# Side-chain changes in an antibody against a Toprim domain

The surface this antibody covers is largely helical, with acidic and polar side chains set among exposed aromatic and aliphatic ones. It belongs to a Toprim domain-containing protein from an unclassified Candidatus Bathyarchaeota archaeon. All structures and outcomes here are computed, with a model judging predicted interfaces in place of laboratory measurement.

Target sequence: MPSIYLNRLSKEERRKLEIYRDLESLAYEMNLTLDAVIVEGSHDKATLKSLGFKIPILQVSCGRTFNQIVDDMVEKFKKVAILTDFDEEGERISRKLTELMERGGVKVDSFYRNSFKKLMKEAGLTTLESIYTLKQELFSRT

Starting antibody Fv: VH: QVQLKESGPGLVAPSQSLSITCTVSGLSGTIIVFNWVRQPPGKGLEWLGMIFNTSNPHYNSTLKSRLSISKDNSKSQIFLKMNSLQTIDDARYYCVRIELDGVPTLYWGQGTLVTVSA VL: QAVVTQESALTTSPGETVTLTCRSSTGAVADGKLVNWVQEKPDHLFTGLIGAISNREPGVPARFSGSLIGDKAALTITGAQTEDEAIYFCALYYNGLSVFGGGTKLTVL

In silico complex, binder last:
Amino acid sequence: MPSIYLNRLSKEERRKLEIYRDLESLAYEMNLTLDAVIVEGSHDKATLKSLGFKIPILQVSCGRTFNQIVDDMVEKFKKVAILTDFDEEGERISRKLTELMERGGVKVDSFYRNSFKKLMKEAGLTTLESIYTLKQELFSRT
Amino acid sequence: QVQLKESGPGLVAPSQSLSITCTVSGLSGTIIVFNWVRQPPGKGLEWLGMIFNTSNPHYNSTLKSRLSISKDNSKSQIFLKMNSLQTIDDARYYCVRIELDGVPTLYWGQGTLVTVSA
Amino acid sequence: QAVVTQESALTTSPGETVTLTCRSSTGAVADGKLVNWVQEKPDHLFTGLIGAISNREPGVPARFSGSLIGDKAALTITGAQTEDEAIYFCALYYNGLSVFGGGTKLTVL
């Protein structure tokens, strides 16, 4: 984990650092409890990797249809989470993919999506990509 | 110097509950999961469950109805509670810390012996 | 339900290279999985050796290494020593559970 200079952080920055470490902890927990996670785009995938994800991260915006993505996942994975953005469009994608995946016999875990949503709301964030920006703001002095 | 010390009752009457406390010293700001593991006499290791920084516990599926794992971060303590003990629960019980980031590292306690006797 | 399989016993000689394996009934052990190797010596002394497949813990002798061989996790001891006589367990994390293998008793003669 990159080091930070705690004595130079404001109270708000310390709060955001704590939230970031909770997000990292969720990522490592998901490595141990899920088979894969789905995000919207390549920036989201990179963001999750920077949090410590080690399980497969699949992108919706990879040139394949939702059905193609689901067909591939049904063969490989039993339990997944969907970490699309927490705006209206991201929630719509999450609902559609959940429907298709569960119809195909893949369990979609909602606990981790809800946990991310809660933590990100506490940090004032709505997109996964913004977690990377937060990381840069907290650790830029290294 | 990360150190783990289990403290338990030693002897437990059948059908009673077991409570074990793991006290941790030498902590750093790493990403940590704590595991409870037991070894019955002359047998291998059995994983009981784990708890993450989020305080989200996960349990051995065959034992989960009898288990509760929790923690108190202010005291650096991890707790195992097991109900309805029987002689098959005779074992040495271990608290095992796993640091998940950086160089993954396991820290084992010395364990505490629990005997269920009539 | 996942079953983790290890060789029950292996015999080697001082200076030889020996490899212990760890196979999961649920499929290939692959990158991104947490696999730990632990040594048990007399009086219930447990020492972590390898974390996350290949990461040797601080203070563990360099003769111990972890890897993937095909679809299995492997612990290799290069130049075995008499003090390496012990029982070796692997633990695999899978779907929110952890499962220990039955342990491999290594004899060094």

Numbering runs sequentially along each chain, without an antibody numbering scheme. Antibody residues are marked VH or VL, and unmarked residues are the target's.

At the start, VH Ile31 rests against Glu24, Ser25 and Tyr28, and VH Leu100 also meets Tyr28. CDR-H2 lies along Ser25, Glu29, Leu32, Thr33 and Phe111. VL Leu34 and VL Tyr93 touch Leu32, which shares a backbone hydrogen bond with VL Gly96. Each mutant is built on and compared with the template, meaning the best design so far.

## VH F52T

VH F52T ranks far lower than the template and is dropped. In CDR-H2, VH Phe52 lies against Glu29 and Leu32. Threonine hydrogen-bonds to Glu29 but no longer reaches Leu32, and the antibody shifts, taking VH Ile31 off Tyr28. A small polar group seems a poor substitute for the ring's broad nonpolar face.

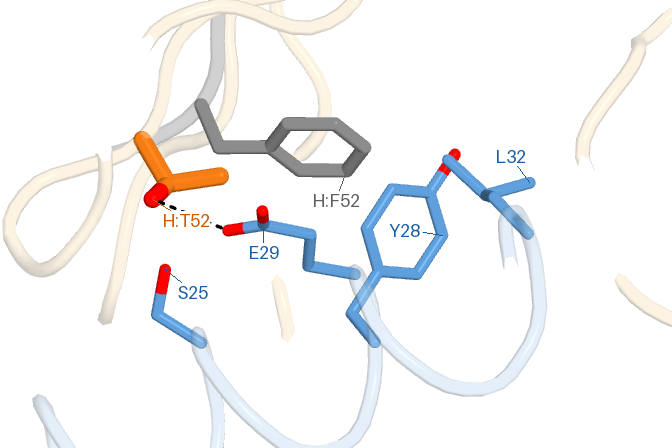
VH F52T near target Ser25, Tyr28, Glu29 and Leu32, with the old side chain gray, the new one orange and target residues blue. These views use one predicted model apiece and draw its polar contacts as dashes; the discussion ignores those that don't recur across predictions.

## VL N95H

VL N95H is expected to enhance affinity. The asparagine, in CDR-L3, only grazes Leu32, Thr33 and Asp35, whereas histidine sits against Asp35 and hydrogen-bonds to it. This closer fit to the target loop may contribute to the gain. The mutant becomes the template.

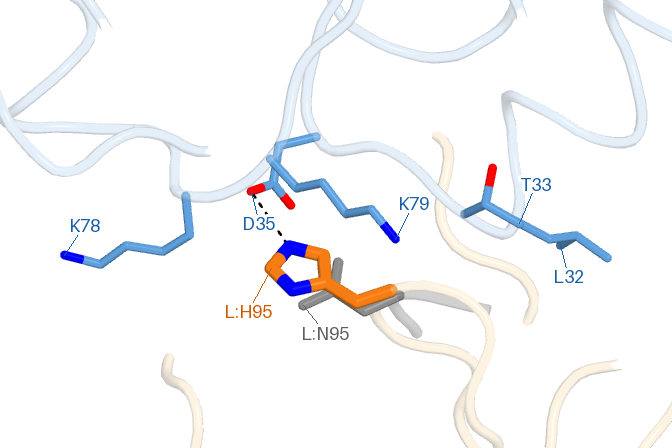
VL N95H beside target Leu32, Thr33, Asp35, Lys78 and Lys79.

## VH N56R

With VH N56R, the design ranks higher, and the change is kept. The CDR-H2 asparagine hydrogen-bonds to Glu29 and touches Phe111. Arginine gives up that bond but stays against Phe111, forms a salt bridge with Asp109 and hydrogen-bonds to Tyr112. Its long stem and positive, hydrogen-donating tip appear well matched to a patch that is both aromatic and acidic.

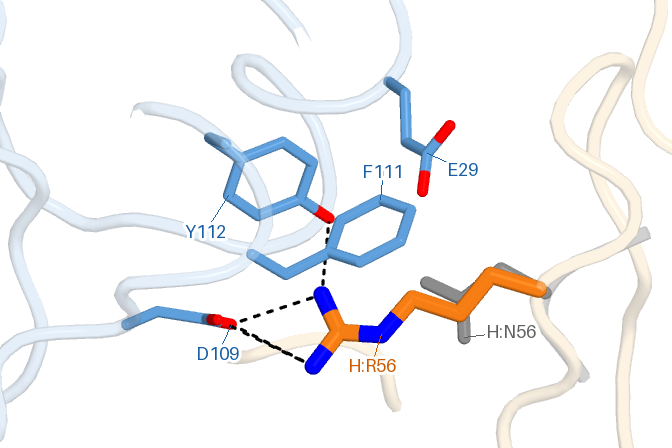
VH N56R with target Glu29, Asp109, Phe111 and Tyr112.

## VH D101K and VL H95R

Together, VH D101K and VL H95R are expected to enhance affinity. In CDR-H3, VH Asp101 hardly meets Tyr28, while lysine lies along it and forms a salt bridge with Glu24. VL Arg95 keeps the histidine's contacts with Asp35 and Lys78, turning the hydrogen bond to Asp35 into a salt bridge. Both changes bring positive charge to a target carboxylate, but their contributions cannot be separated here. Both enter the template.

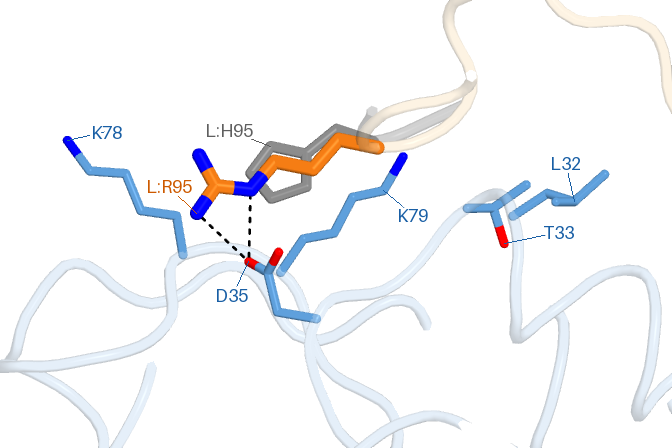
VL H95R near target Leu32, Thr33, Asp35, Lys78 and Lys79.

## VH F52R and VL Y94N

The mutant carrying VH F52R and VL Y94N ranks far lower and is set aside. VH Phe52 covers Glu29, Leu32 and Thr33 in the template. Arginine pairs with Glu29 and touches Asp22 and Leu26, with the antibody in a different pose. In CDR-L3, VL Asn94 loses the tyrosine's faint contact with Leu32. Removing the VH ring is the likelier cause, given VH F52T, although the VL change may add to it.

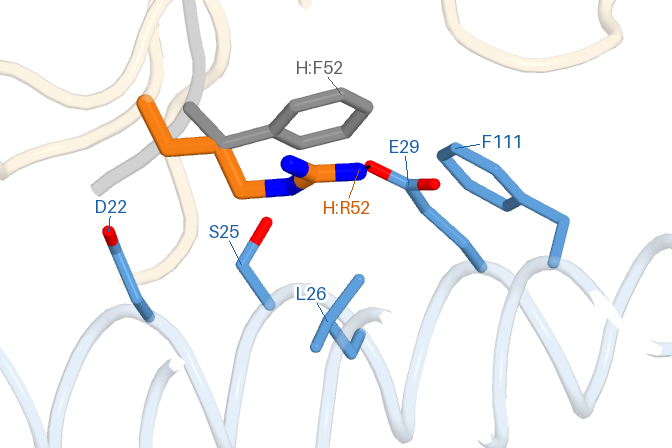
VH F52R with target Asp22, Ser25, Leu26, Glu29 and Phe111, the old antibody overlaid on the new pose.

## VH T54A and VH R56Y

Combining VH T54A with VH R56Y is expected to reduce affinity, so neither is kept. VH Thr54 touches Leu26, Glu29 and Phe111 and hydrogen-bonds to Glu29. Alanine, lacking the hydroxyl, just brushes Leu26 and Phe111. VH Tyr56 retains Phe111 but loses the bonds to Asp109 and Tyr112, and VH Asn53 lets go of Ser25. The weakened polar network of CDR-H2 probably explains the drop.

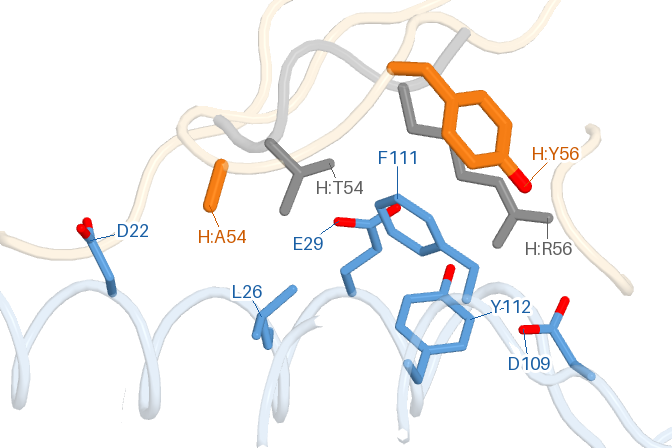
VH T54A and VH R56Y among target Asp22, Leu26, Glu29, Asp109, Phe111 and Tyr112.

## VH R56D and VH H58Y

VH R56D with VH H58Y ranks far lower and is discarded. The model cannot place this mutant reliably, so there are no new contacts to read. In the template, VH Arg56 pairs with Asp109 and VH His58 rests on Thr33. An aspartate facing Asp109 would plausibly be repelled, but the tyrosine's part is unknown.

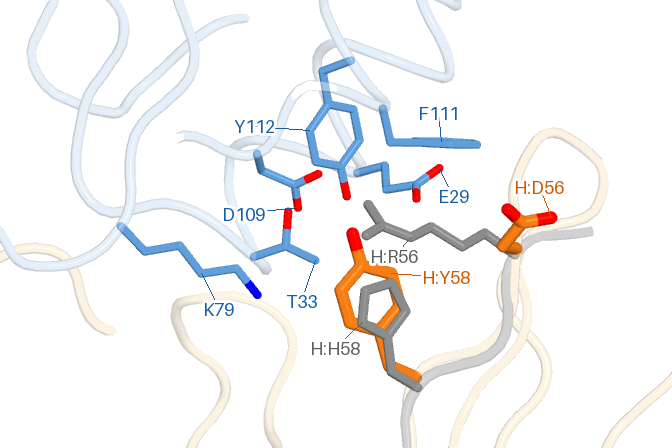
VH R56D and VH H58Y overlaid on the template's pose, with target Glu29, Thr33, Lys79, Asp109, Phe111 and Tyr112.

## VH F52N and VH L100V

The pair VH F52N and VH L100V ranks lower, leaving the template unchanged. VH Asn52 trades the ring's packing for a hydrogen bond to Glu29. In CDR-H3, VH Leu100 spans Tyr28 and Leu32, whereas the shorter valine meets Glu24 and Tyr28. The antibody slides, and VH Ile31 leaves Glu24 and Tyr28 to make backbone hydrogen bonds with Asp22 and Ser25. Both changes withdraw from Leu32, a loss the new bonds apparently cannot offset.

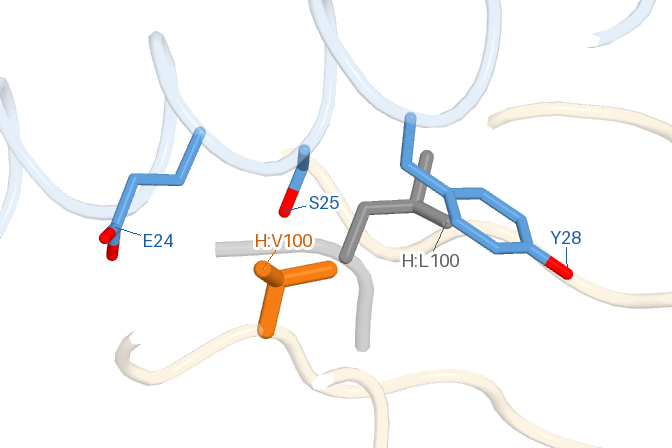
VH L100V with target Glu24, Ser25 and Tyr28, the old antibody overlaid on the new pose.

## VH H58F and VL G32R

Predicted affinity rises with VH H58F and VL G32R, and both are carried forward. VH Phe58 rests on Thr33 as the histidine does, but with a less polar ring. In CDR-L1, VL Gly32 skims Lys54, and the arginine finds no lasting partner. Its neighbor VL Lys33, however, now lies against Asn31, Leu32 and Ile55. Replacing a flexible glycine may reshape the loop, though neither change can be credited alone.

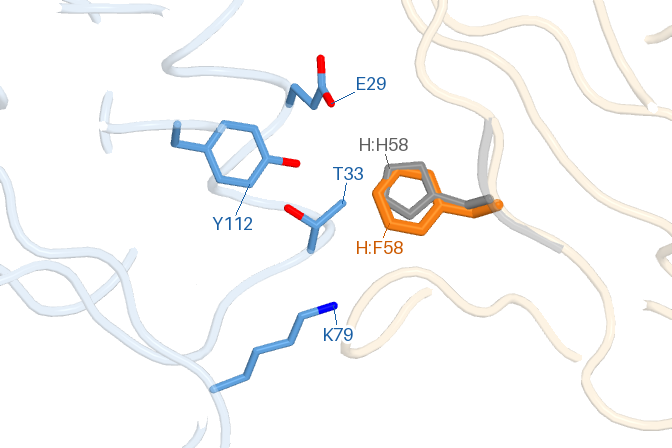
VH H58F near target Glu29, Thr33, Lys79 and Tyr112.

## VL R95A

VL R95A ranks about level with the template, which keeps its arginine. Alanine loses the Asp35 salt bridge and the Lys78 contact, while its backbone hydrogen-bonds to that of Leu32. Elsewhere, VH Lys101 gains packing against Glu24 and VL Lys33 leaves Leu32. The salt bridge looks dispensable, perhaps because exposed charges are already well stabilized by water.

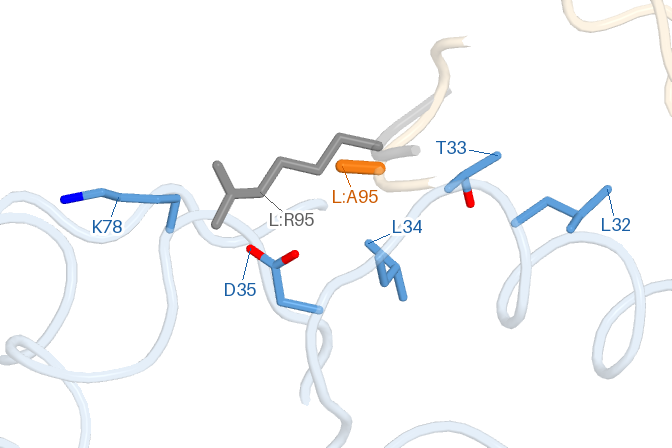
VL R95A beside target Leu32, Thr33, Leu34, Asp35 and Lys78.

## VH R56K and VL L34K

A large reduction in affinity is expected from VH R56K with VL L34K, and the mutant is dropped. VH Lys56 preserves the Asp109 salt bridge and Phe111 contact but misses Tyr112. In CDR-L1, VL Lys34 abandons the leucine's contact with Leu32, and VL Lys33 comes away from Asn31, Leu32 and Ile55. Putting charge into a nonpolar contact may be the greater fault, but the pairing leaves open whether lysine alone could replace VH Arg56.

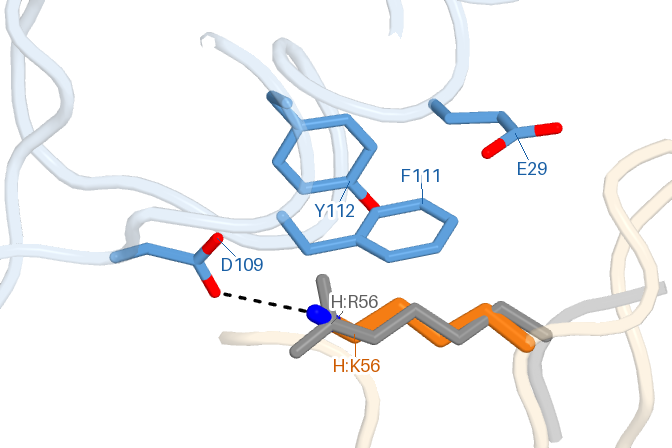
VH R56K with target Glu29, Asp109, Phe111 and Tyr112.

## VH R56F

On its own, VH R56F ranks far lower and is not kept. The arginine's contacts with Asp109, Phe111 and Tyr112 vanish, and in a different pose the phenylalanine lies against Ser115, Lys118 and Leu119. A ring with no charge or hydrogen-bond donor seems unable to hold CDR-H2 at its original site.

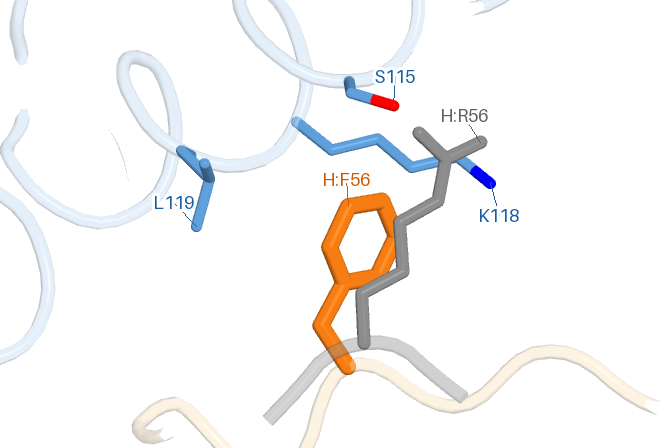
VH R56F near target Ser115, Lys118 and Leu119, the old antibody overlaid on the new pose.

## VH L100Y and VL R95N

VH L100Y plus VL R95N is expected to reduce affinity, so the template stands. VH Tyr100 keeps Tyr28 but loses Leu32. VL Asn95 exchanges the Asp35 and Lys78 contacts for a backbone hydrogen bond with Leu32. VH Ile31 also leaves Glu24, Ser25 and Tyr28, while VH Thr30 engages Glu24 and Ser25. Since alanine makes the same exchange at VL 95 without penalty, the bulky tyrosine is a reasonable suspect, though asparagine also ranks below histidine in the earlier comparison.

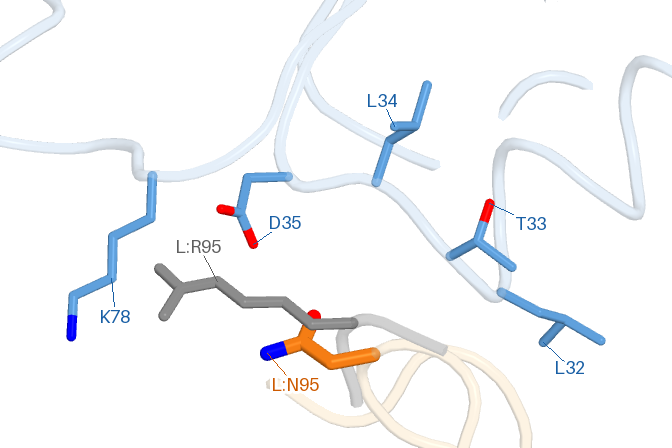
VL R95N beside target Leu32, Thr33, Leu34, Asp35 and Lys78.

## VH F58L and VL Y94D

With VH F58L and VL Y94D, the mutant ranks lower and is set aside. VH Leu58 scarcely reaches Thr33, where the ring packs, and VL Asp94 loses the tyrosine's light contacts with Leu32 and Asp35. The pose shifts: VH Ile31 swaps its packing for a backbone hydrogen bond to Ser25, and VH Thr30 meets Arg21 and Glu24. Poorer coverage of Thr33 or a negative charge near Asp35 could be responsible.

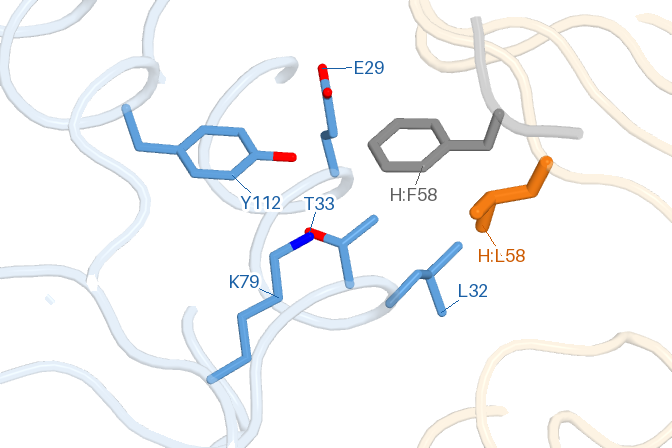
VH F58L with target Glu29, Leu32, Thr33, Lys79 and Tyr112.

## VH K101S and VL R95L

VH K101S with VL R95L leaves expected affinity essentially unchanged, and the template is retained. VH Ser101 still touches Tyr28, shedding both the Glu24 salt bridge and the lysine's proximity to positively charged Arg21. VL Leu95 loses the other salt bridge but lies against the target's Leu34, Asp35 and Lys78, with a backbone hydrogen bond to Leu32. VL Tyr94 now hydrogen-bonds to Asp35, while VH Arg56 sits near the like charge of Lys79. Gains and losses may simply cancel.

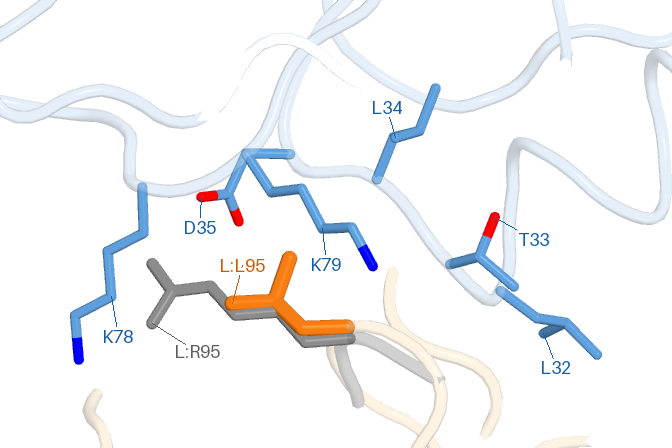
VL R95L among target Leu32, Thr33, Leu34, Asp35, Lys78 and Lys79.

## The final design

The best design carries VH N56R, H58F and D101K with VL G32R and N95R. It ranks far higher than the starting antibody, and its interface is predicted with confidence.

Final sequence: VH: QVQLKESGPGLVAPSQSLSITCTVSGLSGTIIVFNWVRQPPGKGLEWLGMIFNTSRPFYNSTLKSRLSISKDNSKSQIFLKMNSLQTIDDARYYCVRIELKGVPTLYWGQGTLVTVSA VL: QAVVTQESALTTSPGETVTLTCRSSTGAVADRKLVNWVQEKPDHLFTGLIGAISNREPGVPARFSGSLIGDKAALTITGAQTEDEAIYFCALYYRGLSVFGGGTKLTVL

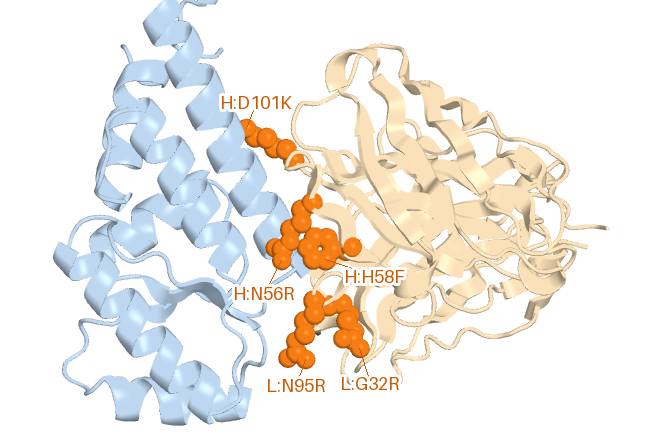
The whole final complex, with the target pale blue, the antibody pale orange and side chains that differ from the start as orange spheres.

## What this target wants from a binder

The predictions favor nonpolar cover over Tyr28, Leu32 and Thr33. Phenylalanine at VH 52 has the clearest support. Leucines at VH 100 and VL 34 and a ring at VH 58 also appear useful, though they are tested only in paired changes. Lower-ranking mutants often pull VH Ile31 off the helix.

Among polar contacts, the predictions most clearly favor arginine at VH 56, reaching Asp109, Phe111 and Tyr112, alongside hydrogen bonds from VH Asn53 to Ser25 and VH Thr54 to Glu29. The salt bridges from VL 95 and VH 101 look optional, since uncharged replacements can rank about as well.

The predictions argue against polar or charged replacements for the side chains covering Leu32, and against an aromatic or acidic residue at VH 56. On this surface, a new hydrogen bond or salt bridge seldom appears to repay the loss of central packing.